# Tuning a minibinder, side chain by side chain

The target is the pyridoxamine 5'-phosphate oxidase Alr4036 family FMN-binding domain-containing protein from Cantharellales.

Target sequence, possibly a single domain: MSTLSLSPRWLGHLTTILSEHKKATTYALATVNTDGEFPIPRARHMVHRSILTSHPARPILISTTDVRSPKAHQLRSHPSTKGPTAEVAWWIAEEVVQFRILARVHVLPAPSHPLHSDFSFSELSQNSGGDSGPDAPETAEDWEALRIKTFNNLVPPLRASFARPKPGSLLENPADADKWPQTLPEYGKEETEEEKKQVKEALANFTLLLLEPLNVDFAELGVVPNRRTQWNFDGQKWDEVTVVP

Starting binder sequence: MKLNKKNIQAVREIFMHAFGAKSADEYKPELISIEQDGNIVKLKYKDIELEGILIDFKDEIWGYDAVLIIKFGPDILSFYINEKTGKVRVNVLQ

The predicted pose of the binder on its target:
Amino acid sequence: MSTLSLSPRWLGHLTTILSEHKKATTYALATVNTDGEFPIPRARHMVHRSILTSHPARPILISTTDVRSPKAHQLRSHPSTKGPTAEVAWWIAEEVVQFRILARVHVLPAPSHPLHSDFSFSELSQNSGGDSGPDAPETAEDWEALRIKTFNNLVPPLRASFARPKPGSLLENPADADKWPQTLPEYGKEETEEEKKQVKEALANFTLLLLEPLNVDFAELGVVPNRRTQWNFDGQKWDEVTVVP
Amino acid sequence: MKLNKKNIQAVREIFMHAFGAKSADEYKPELISIEQDGNIVKLKYKDIELEGILIDFKDEIWGYDAVLIIKFGPDILSFYINEKTGKVRVNVLQ
């Protein structure tokens, strides 16, 4: 019995497709707002940034957000559940395929943010020691380094967007947008005190979204007959079934 | 619409700040070539070659006449352009 059989085929499909189509990185993320009398579905497009594959059976998809955004609130861990909190719908037109990925989402904001205390460094690290691939995060310091590295890899105008007023807040005077920074340097490469202040503010708002897939549905719509495959993670391994498309 | 000299210079300066220079010594927006053929805009800087689409988008409240959309890696950059004043503002899907 080989641990290599634990890596799901959907991960191979996804990584191959992304390597061949580097621009196919936008997906829809569905969340649920549970604040009111009844649950309300919400959705928006997100940008896929990277995949952690240090545990072949437990890949983690990385995206980013502003911790002040409604989606970050909707994705926060709820004390009564450890189940999935979001679903990805990922149409890749170049290959005529769709991934739907039901995920448990971990929110990793700045260490000073209250939601940081809900993040489980040990659960995601899996205590693999040095057997994981290079750059596998294990400690709080490793995860913070990954958060900062991800921020630094963003294009400068995107870094600047995290130093704006809260997303979705009222903009009474549109001309106030002229005061917002249009770009920001990387953390550690600031040249002025104003840039240091703005990068500090941006990093205080910047957040990783770590999607832990639990169920994946892969539809191949560019072939005849169409194909559809589903994977379900049972806590230790992925069960794969072929289903009607 | 055709990009005027002010618009082109503003796009060069934003792109130079965003991608071209980390320090004042490296700040050389003149090294960025921008060419327009209809609504296709090509931007070249060193080994970077990008193509964008200029869309007429008149917004009297915000004061913009067009948006230039450029895909750069996983990101979509939107340059909102005021033809008369030369003002340009950049935005990126967060």
């Amino acid at each position: 019995m080989s641990t290599l059989s634990l890596s799901p085929r959907w991960l191979g499909h996804l990584t191959t497709i992304l390597s061949e189509h580097k621009k196919a990185t936008t997906y829809a993320l569905a969340t649920v707002n549970t604040d009111g009398e009844f649950p309300i579905p919400r959705a928006r497009h997100m940008v896929h940034r990277s995949i952690l594959t240090s545990h072949p059976a437990r890949p983690i998809l990385i995206s980013t957000t502003d911790v002040r955004s409604p989606k970050a609130h909707q994705l926060r861990s709820h004390p009564s559940t450890k189940g999935p909190t979001a679903e990805v719908a990922w149409w890749i037109a170049e290959e005529v395929v769709q991934f739907r990925i039901l995920a448990r989402v971990h929110v990793l904001p700045a260490p000073s943010h209250p939601l940081h205390s809900d993040f489980s460094f040990s659960e995601l690290s899996q205590n693999s020691g040095g057997d994981s691939g290079p750059d596998a995060p294990e400690t709080a310091e490793d995860w913070e380094a990954l958060r900062i590295k991800t921020f630094n890899n963003l294009v400068p105008p995107l870094r600047a967007s995290f130093a704006r007023p809260k997303p979705g807040s009222l903009l009474e005077n549109p001309a106030d947008a002229d005061k917002w920074p249009q770009t920001l340097p990387e953390y550690g490469k600031e040249e002025t005190e104003e840039e240091k202040k703005q990068v500090k503010e941006a990093l205080a708002n910047f957040t990783l979204l770590l999607l832990e897939p639990l169920n994946v549905d892969f539809a191949e719509l560019g072939v005849v007959p169409n194909r559809r495959t589903q994977w379900n993670f049972d806590g230790q391994k992925w069960d794969e079934v072929t289903v009607v498309p | 619409m055709k990009l005027n000299k002010k618009n082109i210079q503003a796009v060069r300066e934003i792109f130079m700040h965003a991608f071209g220079a980390k320090s004042a010594d490296e700040y050389k927006p003149e090294l960025i070539s921008i060419e327009q053929d209809g609504n296709i805009v090509k931007l070249k800087y060193k080994d970077i070659e990008l193509e964008g689409i200029l869309i007429d988008f008149k917004d009297e409240i915000w004061g913009y006449d067009a948006v230039l959309i450029i895909k750069f890696g996983p990101d979509i950059l939107s340059f909102y352009i005021n033809e008369k004043t030369g003002k340009v503002r950049v935005n990126v899907l967060q």

Every structure and outcome here is a computed prediction, not a laboratory measurement.

## Trial 1: H17M+A18M+P74E

The predicted effect of H17M+A18M+P74E on binding is favorable. In a binder loop, P74 rests only on target T25, whereas E74 also reaches target V47 and forms a salt bridge with R49. In the binder's first helix, M17 meets target P156, and M18 extends alanine's contact with that proline to V155 and P157. Both charge pairing and fuller hydrophobic packing could help. All three mutations enter the running best.

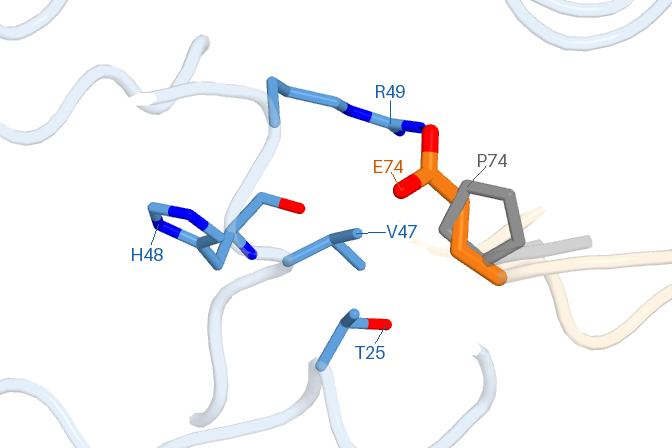
P74E beside target T25, V47, H48 and R49, with the old side chain gray, the new one orange and target residues blue. Throughout, dashed lines are the polar contacts of just the one model drawn; the text counts only contacts that most of the models share.

## Trial 2: R12K

When R12K is applied, predicted binding stays about the same. Neither side chain makes steady target contact from this helix position, and the positive charge is preserved. Elsewhere, binder M17 leaves target P156 and binder K87 loses its salt bridge to target D178, apparently at little cost. R12 stays.

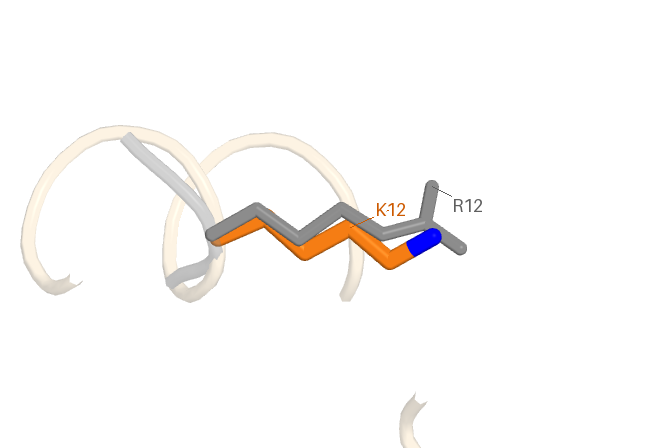
R12K, with no target residue near enough to draw.

## Trial 3: R89K+L93P+Q94R

The variant R89K+L93P+Q94R shows a large loss of predicted affinity and cannot be placed reliably on the target. In the running best, R89 on the last strand lies against target A177 and Q182, while terminal Q94 hydrogen-bonds to target S161 and touches L158 and F162. Proline at binder position 93 could distort that strand, and arginine may not fit glutamine's niche, but these effects cannot be separated. None is kept.

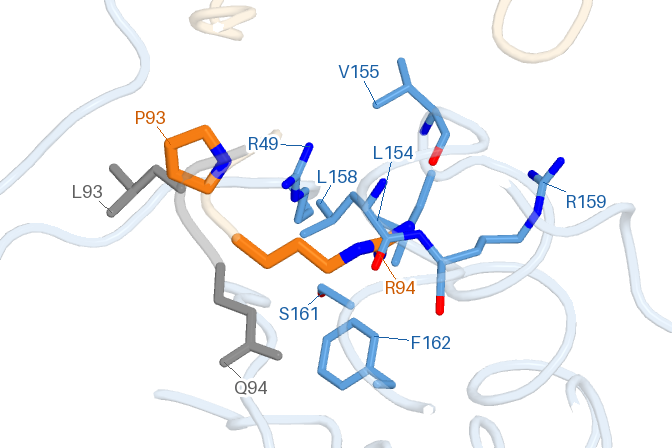
Q94R and L93P overlaid on the earlier pose, near target R49, L158, S161 and F162.

## Trial 4: F19Y

For F19Y, the computed effect on binding is strongly unfavorable, leaving the binder's placement uncertain. F19 sits in the first helix and has no steady target contact in the running best, so contacts do not explain the result. Perhaps the added hydroxyl disturbs the binder's own packing. F19 remains.

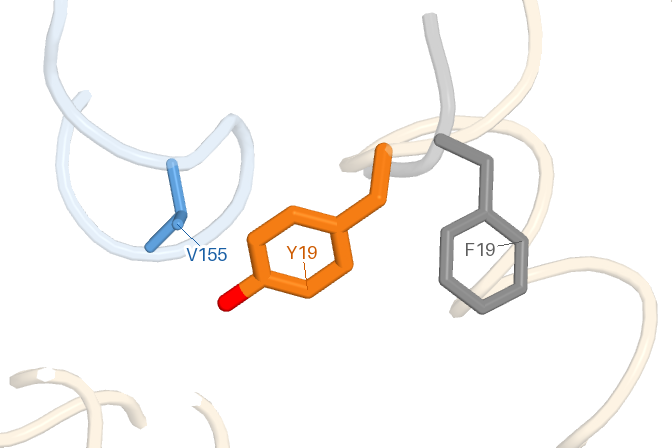
F19Y overlaid on the earlier pose, near target V155.

## Trial 5: Y64F+D75Q+L93E

With Y64F+D75Q+L93E, the hold on the target is expected to weaken sharply, and no dependable complex emerges. All three are strand positions. Binder D75 pairs with target R49 in a salt bridge that neutral glutamine cannot make. L93E puts a charge where leucine grazes the target's hydrophobic V47 and L158, and Y64F removes a hydroxyl from a residue that skims target D178. Any of these could contribute, and the set is dropped.

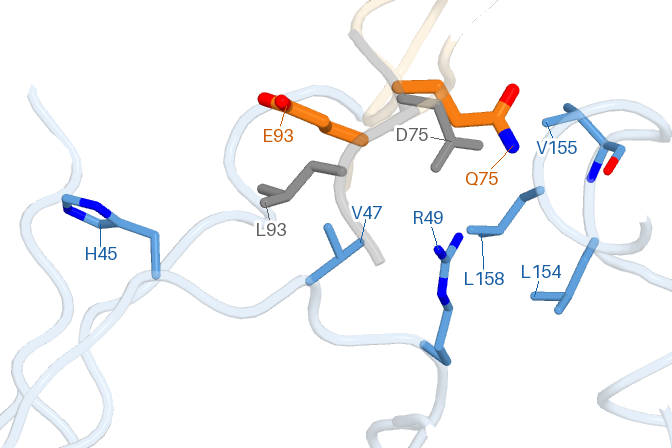
L93E and D75Q overlaid on the earlier pose, near target H45, V47, R49 and L158.

## Trial 6: K22L+R89L+L93W

K22L+R89L+L93W brings a large predicted affinity loss, with no trustworthy binding arrangement. Removing the binder's loop lysine might ease repulsion from target K189, but any benefit is overwhelmed. On the last strand, leucine lacks R89's reach and charge near target A177 and Q182, and tryptophan may be too bulky beside target H45 and V47. The running best is unchanged.

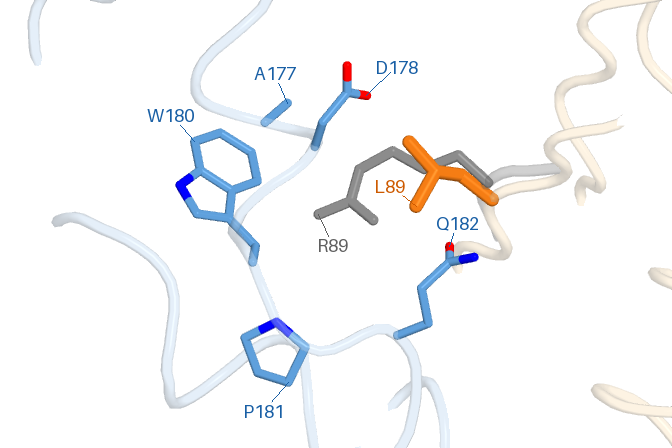
R89L overlaid on the earlier pose, near target A177, D178 and Q182.

## Trial 7: F72G+E74R+K87T

The modelled effect of F72G+E74R+K87T on binding is highly unfavorable, and where the variant sits is unclear. Glycine removes the binder ring that rests on target V155. E74R replaces a partner for target R49 with a like charge, and K87T gives up the salt bridge to target D178. That last bridge disappears harmlessly in trial 2, which makes the other two mutations likelier culprits. All three are discarded.

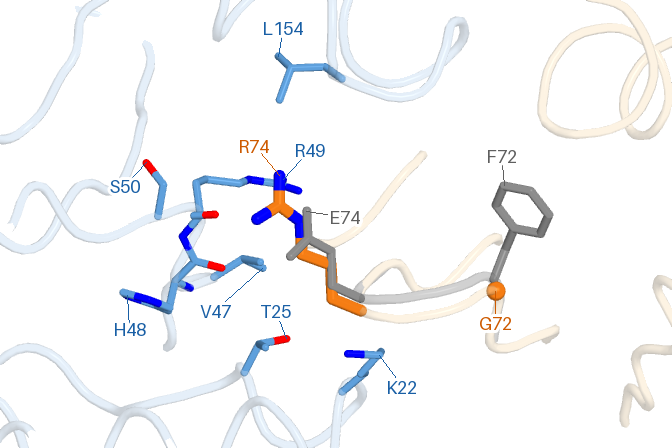
E74R and F72G overlaid on the earlier pose, near target T25, V47, R49 and L154.

## Trial 8: M16K

When M16K is applied, binding is predicted to strengthen. Neither residue contacts the target steadily from this helix position, so the benefit is probably indirect. Binder K22 gains a salt bridge with target E191, binder M17 moves from target P156 to T183, and binder M18 loses its packing against target V155 and P156. M16K joins the running best.

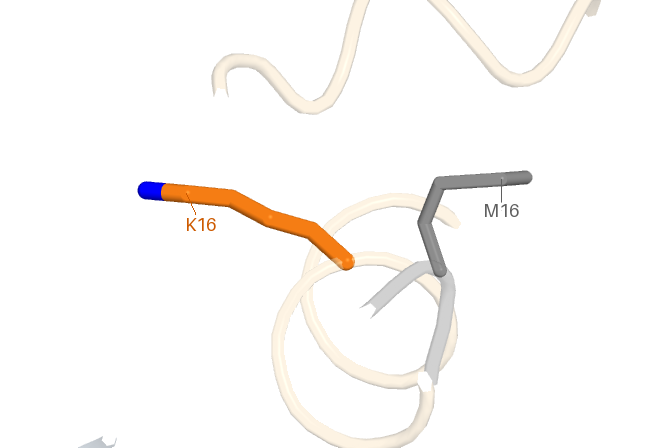
M16K, with no target residue within drawing distance.

## Trial 9: G20A+F72L+L77F

The variant G20A+F72L+L77F suffers a steep drop in predicted affinity and finds no convincing position on the target. The binder's strand residues F72 and L77 normally cover target V155 and P157, respectively, while loop residue G20 brushes target P156. All three replacements are nonpolar, so the trouble may be shape or the loss of glycine's backbone freedom. None carries forward.

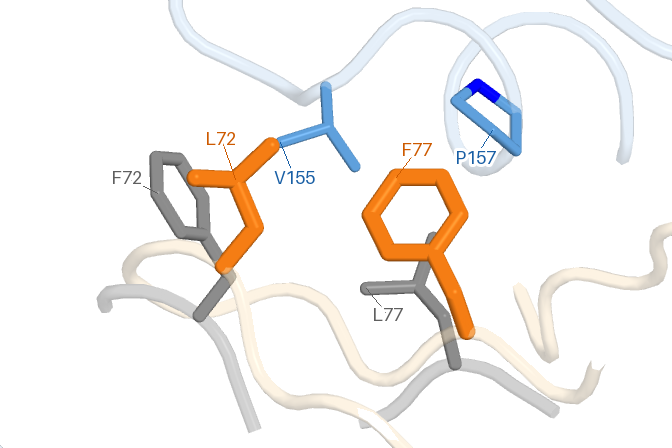
L77F and F72L overlaid on the earlier pose, near target V155 and P157.

## Trial 10: P29D+F72Y+I76Q

P29D+F72Y+I76Q has a favorable predicted effect on binding. Binder Y72 keeps an aromatic ring against target V155, while positions 29 and 76 have no steady target contact before or after. Binder M18 regains target V155 and P156 and binder I61 reaches target P174, although other contacts lapse, including binder L77 with target P157. No single mutation can take the credit, and all three are kept.

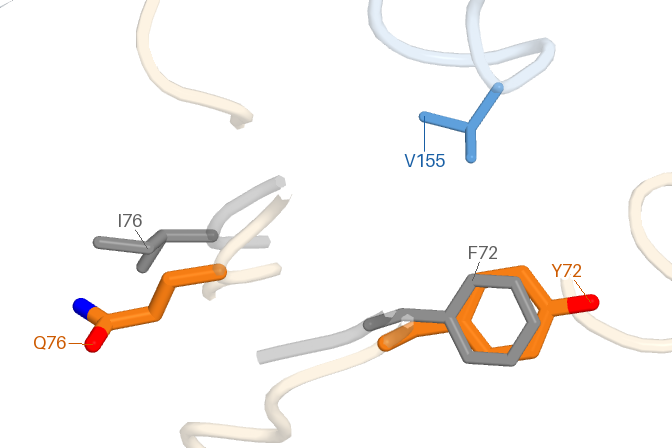
F72Y and I76Q, shown with target V155.

## Trial 11: R89I

With R89I in place, binding is expected to weaken. The binder's arginine forms a salt bridge with target D178, whereas the shorter, uncharged isoleucine only grazes target D178 and Q182. Binder I61 also loses target P174. This lone mutation suggests that reach and positive charge matter at this strand position. R89 is retained.

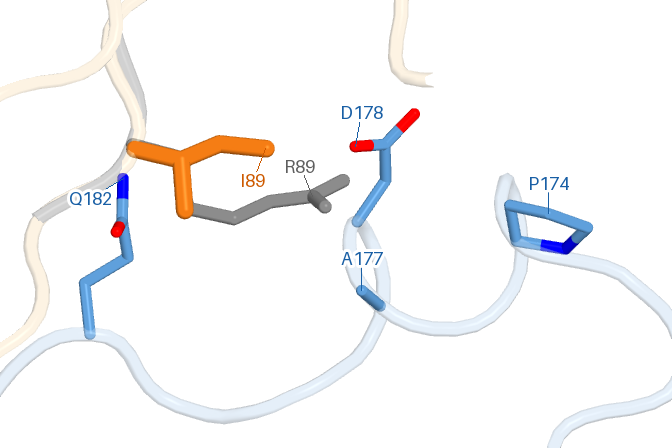
R89I beside target P174, A177, D178 and Q182.

## Trial 12: V90I

The variant V90I is roughly level with the running best in predicted affinity. Like valine, isoleucine is a branched hydrophobe suited to strands, and it preserves both the packing against target P157 and the backbone hydrogen bond to target Q182. It loses packing against Q182, while binder R89 gains a hydrogen bond to the backbone of target A177. With no clear advantage to the swap, V90 stays.

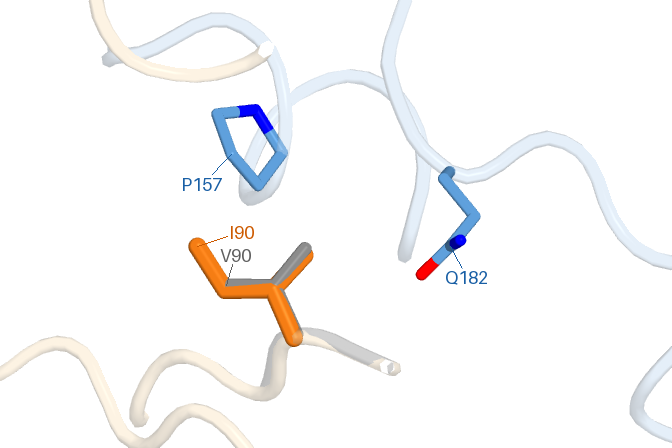
V90I beside target P157 and Q182.

## Trial 13: L31E

The computed effect of L31E on binding is favorable. This loop position has no lasting target contact with either side chain. Elsewhere, binder L77 recovers target P157 and binder W62 trades target L171 for A175, while binder M18 and I61 each lose packing. Glutamate may suit the loop better, but the contacts offer no clear explanation. L31E enters the running best.

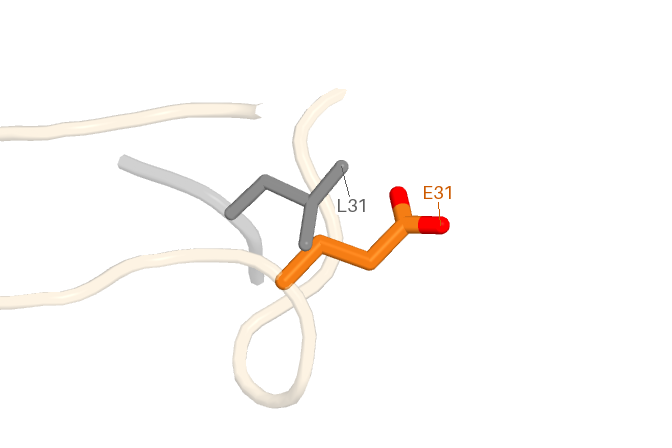
L31E, with no target residue close enough to show.

## Trial 14: M17I+M18V+D75Y

When M17I+M18V+D75Y is applied, predicted binding weakens greatly. Binder Y75 touches target V155 and L158 and hydrogen-bonds to the backbone of target N153, but gives up the salt bridge to R49. Its neighbor E74 also loses hold of target T25. In the binder's helix, I17 adds contact with target P157 and position 18 stays marginal. The new packing seems a poor trade for the lost polar contacts, although the helix mutations may share the blame. The set is dropped.

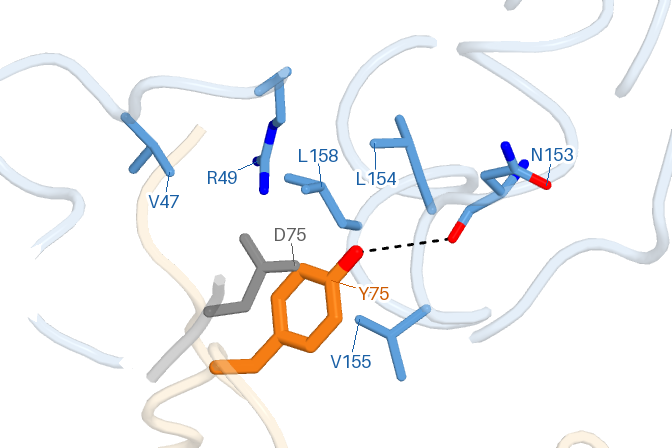
D75Y among target R49, N153, V155 and L158.

## Trial 15: K71D+E74S+L77I

K71D+E74S+L77I gives a predicted affinity loss. Binder S74 hydrogen-bonds to target T25 but cannot replace glutamate's salt bridge with target R49. Binder D71 hardly reaches target K23 despite their opposite charges, whereas the longer lysine lies against it. L77I shifts packing from target P157 to V155. The missing bridge is a plausible cause, though not an isolated one, and none of the three is kept.

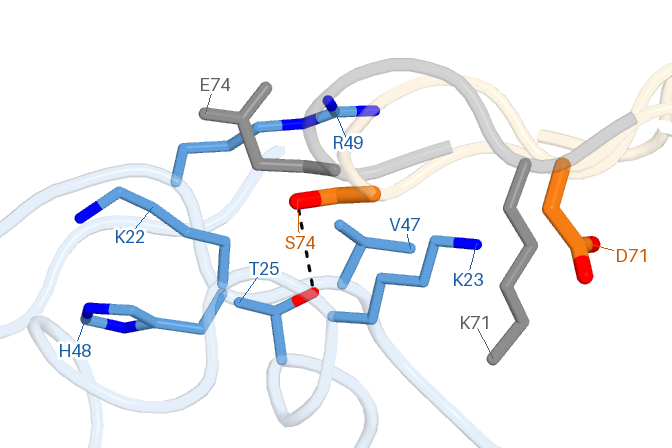
E74S and K71D beside target K23, T25, V47 and R49.

## Trial 16: V90S

For V90S, the predicted effect on binding is unfavorable. Serine still touches target P157, but the backbone hydrogen bond to target Q182 disappears, and binder Y72 leaves target V155. Since valine and isoleucine both support that bond, a branched hydrophobic side chain probably helps hold the strand in position. V90 remains.

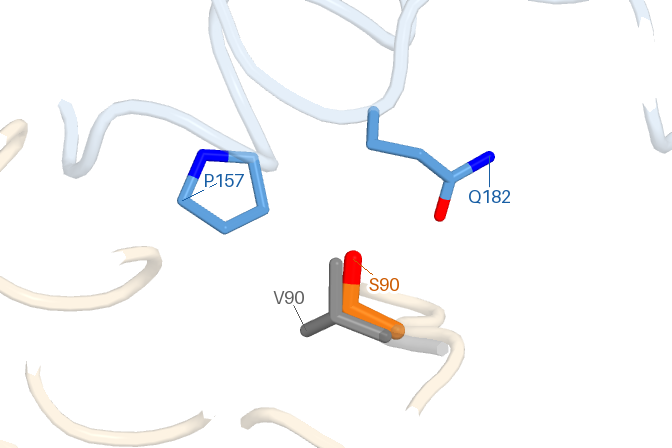
V90S beside target P157 and Q182.

## The resulting design

The overall best comes from trial 13 and carries M16K+H17M+A18M+P29D+L31E+F72Y+P74E+I76Q. Its predicted binding is far better than the starting design's, and its interface is modelled with confidence.

Final binder sequence: MKLNKKNIQAVREIFKMMFGAKSADEYKDEEISIEQDGNIVKLKYKDIELEGILIDFKDEIWGYDAVLIIKYGEDQLSFYINEKTGKVRVNVLQ

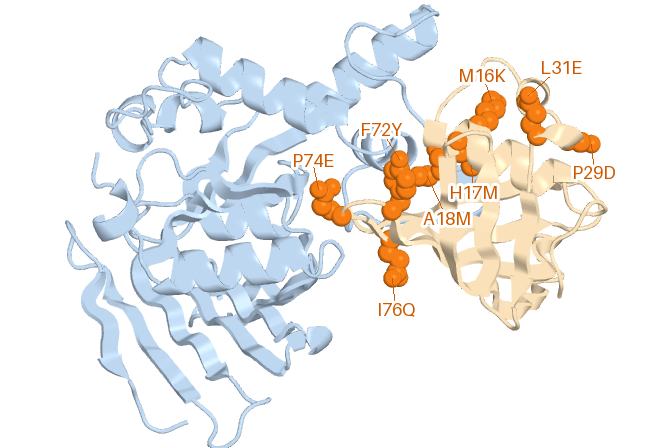
The whole final complex, with the target pale blue, the binder pale orange and side chains that differ from the start as orange spheres.

## What this target wants

The predictions favor acidic residues at binder positions 74 and 75, both paired with target R49. Every variant that removes either charge fares worse, although each also carries other mutations.

Along the binder's last strand, they favor arginine at 89 facing target D178, and valine or isoleucine at 90, where the backbone joins that of V88 in hydrogen-bonding to target Q182. Binder V92 and L93 add hydrophobic packing, and Q94 hydrogen-bonds to target S161.

The target's nonpolar stretch from V155 to L158 appears to suit an aromatic ring at binder position 72 and leucine at 77, while binder W62 covers target P174 and A175. Away from direct contact, lysine at binder position 16 and glutamate at 31 each improve predicted binding.

The clearest things to avoid in the binder are tyrosine at 19, isoleucine at 89 and serine at 90, each unfavorable alone. More tentatively, the predictions argue against replacing L93, removing the ring at 72, or trading a salt bridge with target R49 for extra packing.